Substitutions in a minibinder against an Actinomadura SMI1/KNR4 family protein

Target, an SMI1/KNR4 family protein from Actinomadura: MTSLRRMLEIIGEPVEVSVPIDWGALERRFGSRLPADYVELCNRYPTLRVDNFLGIFHPTADADDGDLVSWVDDILGGAEELVDEFPALELVPYPLHPERGGLLPWGVTDNSDHLFWRTGGDPDAWTVVVAGHSYGKGAWWEFDGSLTDFIVGSVDRRVVCPVLDSDFPSPDAAITQVPLSS

Starting minibinder, 68 residues: MLKSLDKLSEEDKQEIKEIAQELIKEYGEIPPNEFIRKLQEKAKEESYEHLHRNWPYVIAFILRLLQQ

The site has two parts. A helical stretch of the target presents the acidic Asp74, Glu81 and Glu85 alongside Trp71, Gly77, Gly78, Leu82 and Phe86. Beside it lies a more polar patch of strand and loops, comprising Asp110, Asn111, Ser112, His114 and His133 to Tyr135. The starting binder meets these mainly through helices 3, 4 and 5.

None of these binders has been made or assayed; structures and binding effects alike are predictions. Each round alters the baseline, the best design so far, and every substitution is in the binder.

Round 1 combines His52Lys in helix 4 with Pro56Gln in helix 5, and scores below the baseline. His52 lies against target Trp71 and Asp110 and hydrogen-bonds to Ser112 and His114, whereas the lysine only bonds to the Asp110 backbone. Gln56 keeps the proline's neighbours and adds hydrogen bonds to target Ile75 and Tyr135. Either the lost contacts or the cost of burying a polar amide could be responsible.

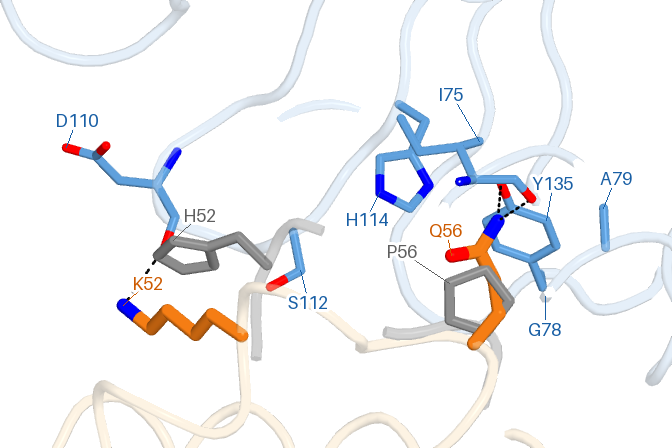
Pro56Gln and His52Lys, with old side chains in gray, new ones in orange, and target residues including Ile75, Asp110 and Tyr135 in blue. Dashes in these pictures mark polar contacts in a single prediction; only those that persist from model to model count as bonds in the text.

In round 2, Leu2Lys and Lys44Ser leave predicted binding about the same, and neither is kept. Near the binder's N terminus, Lys2 forms a salt bridge with target Glu80. In helix 3, the short serine gives up the hydrogen bond to target Asn111 and most of the contact with Asp110. Gain and loss may cancel, or both may be minor.

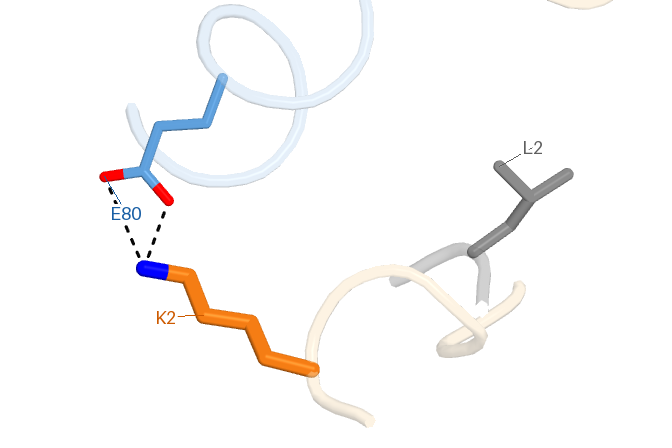
Leu2Lys beside target Glu80, with the old binder superimposed on the new pose.

Round 3 introduces Lys3Leu in helix 1 and Glu49Tyr in helix 4, a pair predicted to impair binding. The tyrosine settles against target Asp64 and Trp71, which the glutamate only grazes, while Leu3 finds no lasting partner. Meanwhile binder Gln40 loses its hold on target Asn111, and binder Ile36 leaves target Ser134. The added packing may come at the expense of helix 3.

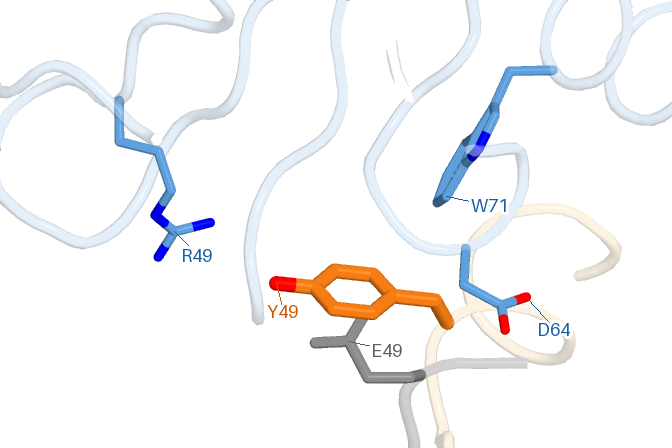
Glu49Tyr with target Arg49, Asp64 and Trp71.

Gln40Ala, alone in round 4, scores below the baseline. From helix 3, the glutamine hydrogen-bonds to the backbone of target Asn111 and to Ser112. Alanine retains only the contact with target His133, which suggests that this polar patch rewards a side chain long enough to offer it hydrogen bonds.

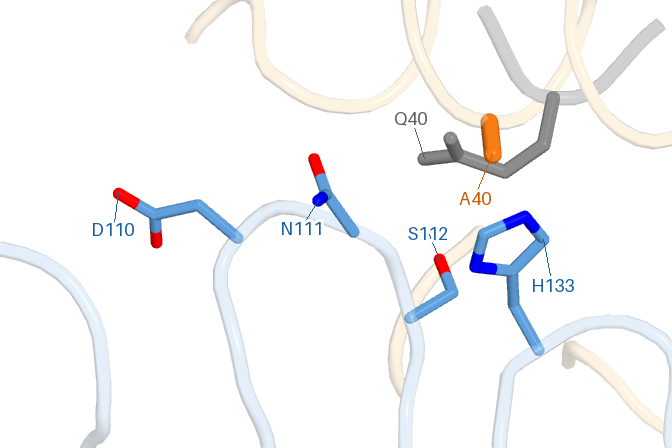
Gln40Ala with target Asp110, Asn111, Ser112 and His133.

Round 5 pairs Asn33Tyr in helix 3 with Arg53Lys in helix 4 and scores level with the baseline, which stays in place. Either residue at position 33 only skims target Ser134. Lys53 loses the arginine's hydrogen bond to target Ala63 and gains one to Ser70, while preserving the Trp71 contact and the Asp74 salt bridge. Either long, positive side chain appears to serve here.

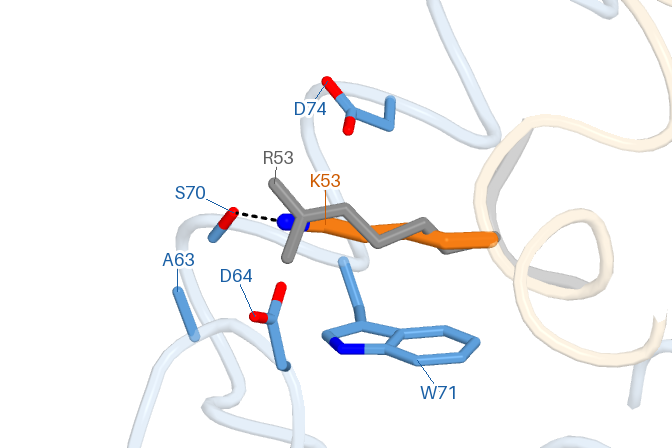
Arg53Lys with target Ala63, Ser70, Trp71 and Asp74.

Tyr57Met, in round 6, is predicted to impair binding severely. The helix 5 tyrosine lies over target Gly77, Gly78 and Glu81 and hydrogen-bonds to the Gly78 backbone. Methionine loses that bond and the Gly77 contact, and the salt bridge from binder Lys7 to target Asp74 also disappears. Glycines leave a helix backbone exposed, and a flat ring probably covers it better than a flexible chain.

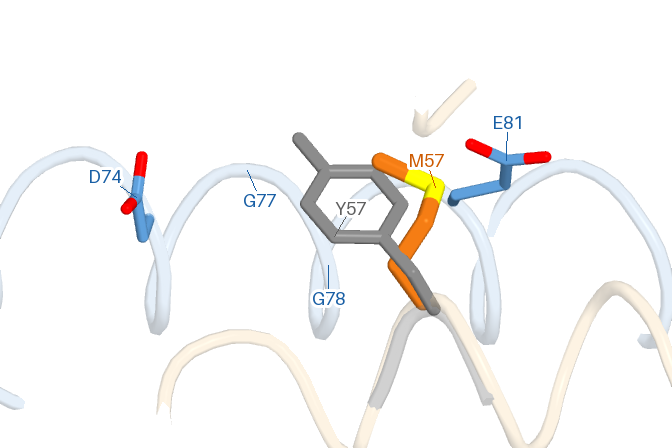
Tyr57Met with target Asp74, Gly77, Gly78 and Glu81.

Round 7 makes Lys7Asn and Trp55Leu, and the variant scores far below the baseline. It cannot be placed reliably on the target, so its contacts are unknown. In the baseline, Lys7 ties helix 1 to target Asp74, while Trp55 in helix 5 rests on target Ser112 and His133 and bonds to the His133 backbone. Asparagine lacks the charge and leucine lacks the ring and its donor, so either could contribute.

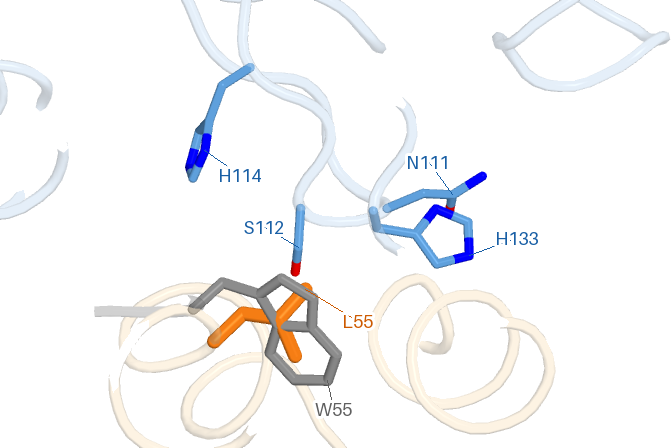
Trp55Leu, with the variant superimposed on the earlier pose, near target Asn111, Ser112, His114 and His133.

In round 8, Ile16Leu and Asn33Pro are predicted to improve binding, and both enter the baseline. Their own contacts do not explain this: position 16 in helix 2 has no stable target partner, and position 33 still only brushes target Ser134. Elsewhere, binder Lys3 and Arg53 gain hydrogen bonds to target Glu81 and Ser70, respectively, while binder Gln40 loses its bond to Ser112 and binder Arg64 its bridge to Glu85. An effect on the binder's own fold is possible.

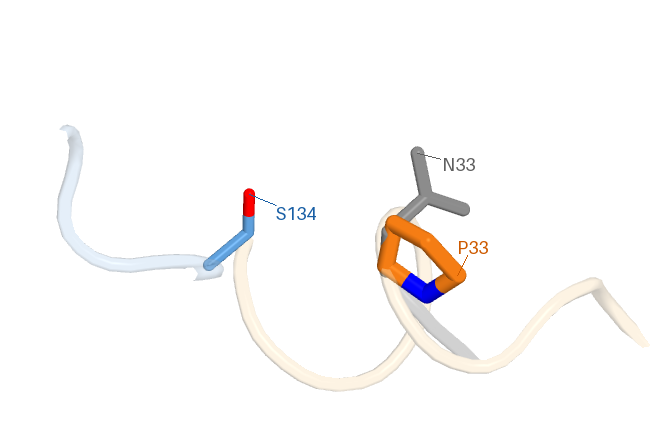
Asn33Pro beside target Ser134.

Round 9 tries Lys44Ser with Ile59Leu and scores below the new baseline. The serine again forfeits the bond to target Asn111. In helix 5, Leu59 touches target Leu82 and Tyr135 just as isoleucine does, but binder His52 loses contacts with target Trp71 and His114. Since Lys44Ser is tolerated in round 2, the altered shape at position 59 is a suspect, although neither round isolates it.

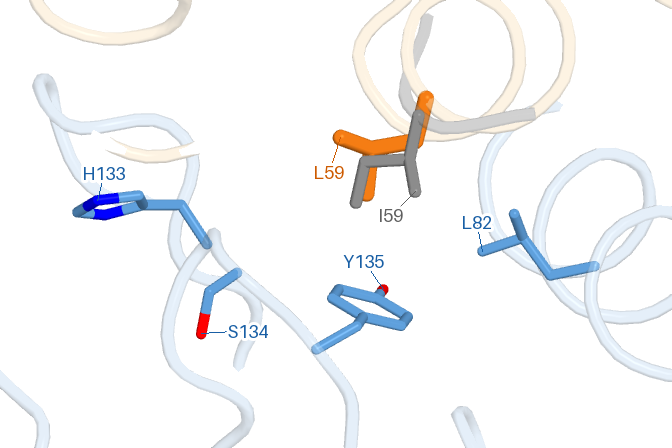
Ile59Leu with target Leu82, His133, Ser134 and Tyr135.

Arg53Glu and Arg64His, in round 10, are predicted to impair binding greatly, and the model yields no dependable placement. In the baseline these arginines form salt bridges with target Asp74 and Glu81, respectively. Glutamate would put a negative charge beside Asp74, and histidine is shorter than arginine and mostly neutral. The pair probably spoils the charge match with the acidic helix.

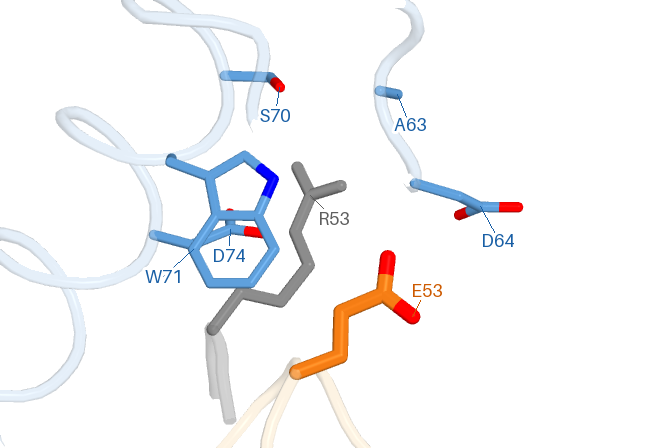
Arg53Glu, with the variant superimposed on the earlier pose, near target Asp64, Ser70, Trp71 and Asp74.

With Lys3Asn and Leu63Phe, round 11 scores below the baseline. The phenylalanine in helix 5 reaches beyond target Phe86 to Leu89 and Leu91. Asn3 bonds to target Glu80 in place of the lysine's backbone bond to Glu81, and binder Leu2 and Tyr57 lose contact with target Glu85 and Asp74, respectively. Wider hydrophobic contact is not enough here, perhaps because the binder's N-terminal end sits less well.

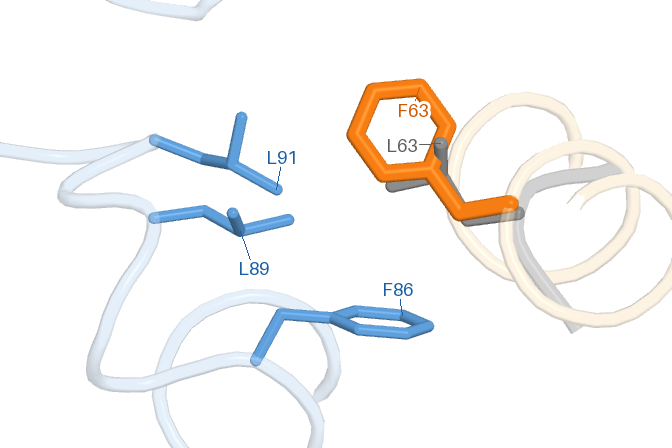
Leu63Phe with target Phe86, Leu89 and Leu91.

Round 12 tests Trp55His alone, which scores far below the baseline. Histidine keeps the contacts with target Ser112 and His133, including the backbone hydrogen bond, yet binder residues 2 to 4 lose contacts with target Glu81 and Glu85. The hydrogen bond by itself thus seems insufficient, and the broad indole may help set the whole pose. Losing the tryptophan could also account for much of round 7.

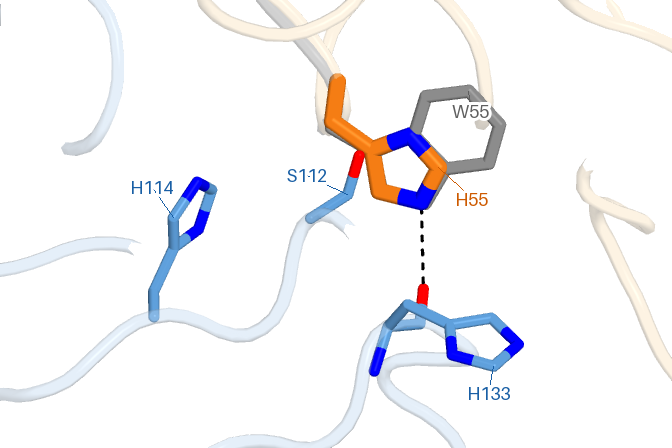
Trp55His with target Ser112, His114 and His133.

In round 13, Arg53Ala and Ile59Val are predicted to impair binding. Alanine still touches target Trp71 but loses the Asp74 salt bridge and the hydrogen bonds to Ala63 and Ser70. Valine, one carbon smaller than isoleucine, reaches target Leu82 but no longer Tyr135. Both truncations remove contacts, and their shares of the effect cannot be separated.

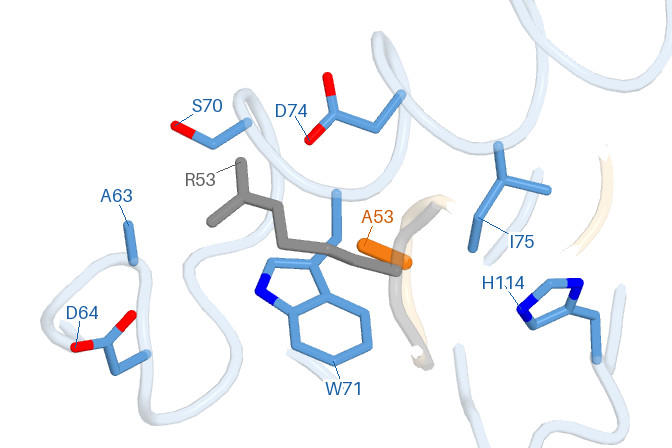
Arg53Ala with target Ala63, Ser70, Trp71 and Asp74.

Round 14 brings together Lys7Glu and Gln40His, and the result scores far below the baseline. His40 preserves the glutamine's contacts and adds a hydrogen bond to target Ser112. Glu7 loses the salt bridge to target Asp74, and binder residues 2 to 4 again lose contacts with Glu81 and Glu85. Repulsion between helix 1 and the acidic surface is the likelier cause, though a cost from the histidine is not excluded.

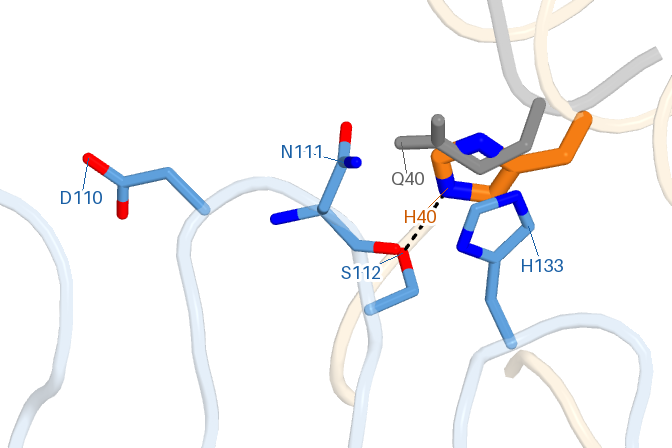
Gln40His with target Asp110, Asn111, Ser112 and His133.

His52Lys returns by itself in round 15, makes little difference to predicted binding, and is not retained. This time the lysine keeps the contacts with target Trp71 and His114 and forms a salt bridge with Asp110. Losing the Ser112 hydrogen bond and approaching the target's positive Arg49 may offset that gain. The result points toward Pro56Gln as the liability in round 1, although the baseline has since changed.

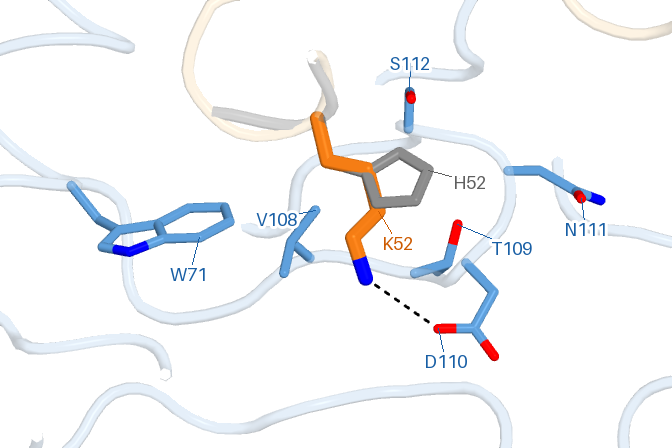
His52Lys with target Trp71, Asp110 and Ser112.

Round 16 combines Lys44Leu with Pro56Trp and is predicted to impair binding sharply. Leucine cannot make the lysine's hydrogen bond to target Asn111. The proline fits against target Gly78, Leu82, His114 and Tyr135; tryptophan leaves Tyr135 and extends to Ala79, Phe116, Ala131 and Trp140. Binder Arg53 also loses some contact with target Ser70. So bulky a residue may disturb a close fit, though its effect is not isolated.

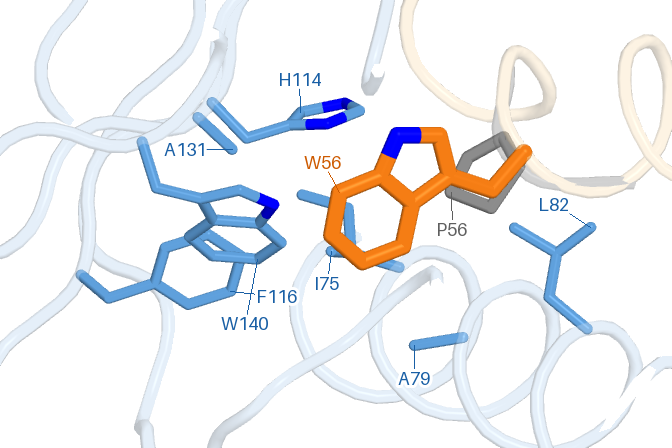
Pro56Trp with target Ala79, Leu82, His114, Phe116, Ala131 and Trp140.

His52Phe, in round 17, scores above the baseline and is carried forward. Phenylalanine rests against target Ser112, without the histidine's hydrogen bonds or its contacts with Trp71 and Asp110. Binder Gln40 gains a hydrogen bond to target Asn111, while binder Arg53 loses its bonds to the target backbone. These contacts do not readily explain the gain; a nonpolar ring may simply cost less to remove from water.

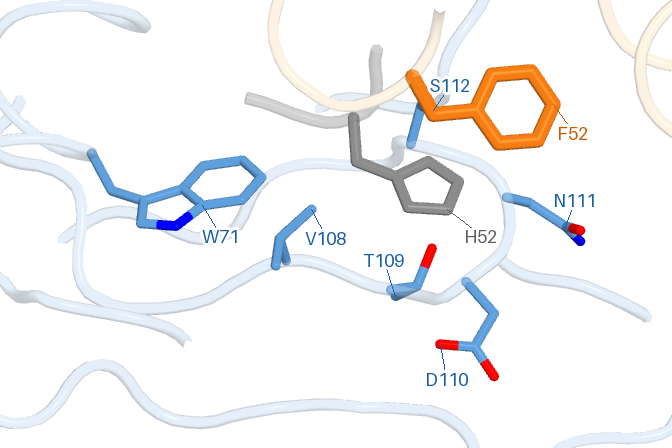
His52Phe with target Trp71, Val108, Asp110 and Ser112.

In round 18, Lys3Gln and Ser4His score on a par with the baseline and are not adopted. The original residues, at the start of helix 1, both hydrogen-bond to target Glu81. Gln3 has no persistent contact, while His4 leans on target Glu81 and bonds to Asp84, and binder Arg53 loses its bond to target Ser70. This edge of the interface seems to accept alternative polar contacts.

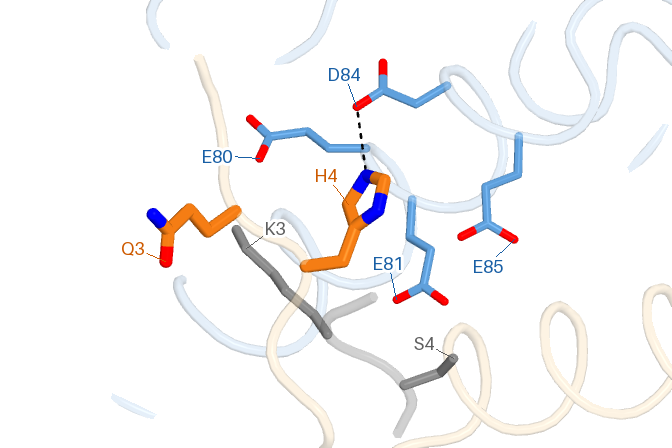
Ser4His and Lys3Gln with target Glu80, Glu81, Asp84 and Glu85, the old binder superimposed on the new pose.

The best design overall is that of round 17, carrying Ile16Leu, Asn33Pro and His52Phe. It scores far above the starting design, and its interface is predicted with confidence.

Final minibinder: MLKSLDKLSEEDKQELKEIAQELIKEYGEIPPPEFIRKLQEKAKEESYEHLFRNWPYVIAFILRLLQQ

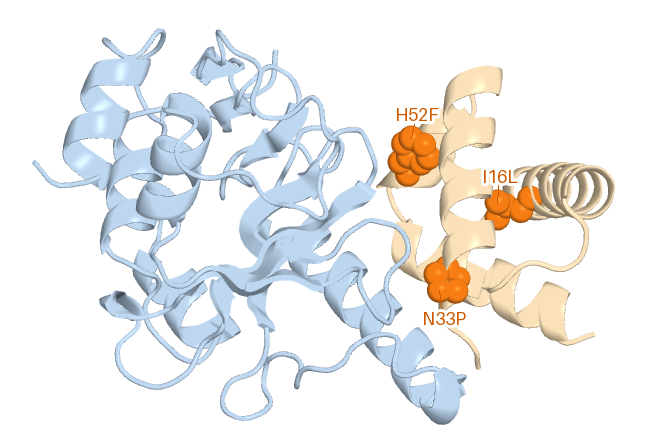
The whole final complex, with the target in pale blue, the binder in pale orange, and side chains that differ from the start as orange spheres.

Against this target, the predictions favor a binder anchored by helix 5. The clearest preferences are for tryptophan at position 55, against target Ser112 and His133, and tyrosine at 57, over target Gly77 and Gly78. Single substitutions also support phenylalanine at 52 and a long hydrogen-bonding residue such as glutamine at 40, facing target Asn111. Paired substitutions suggest, less firmly, a compact proline at 56 and isoleucine at 59, spanning target Leu82 and Tyr135. Binder Leu16 and Pro33 are favored as a pair.

Along the acidic helix, the predictions favor positive side chains at binder positions 7 and 53 for target Asp74, and probably at 64 for Glu81. They argue against negative charges facing that helix, against a smaller ring at 55 or a flexible chain at 57, and against adding bulk merely to gain contacts: the variants with new aromatics at 49, 56 or 63, each carrying a second substitution, all score below their baselines.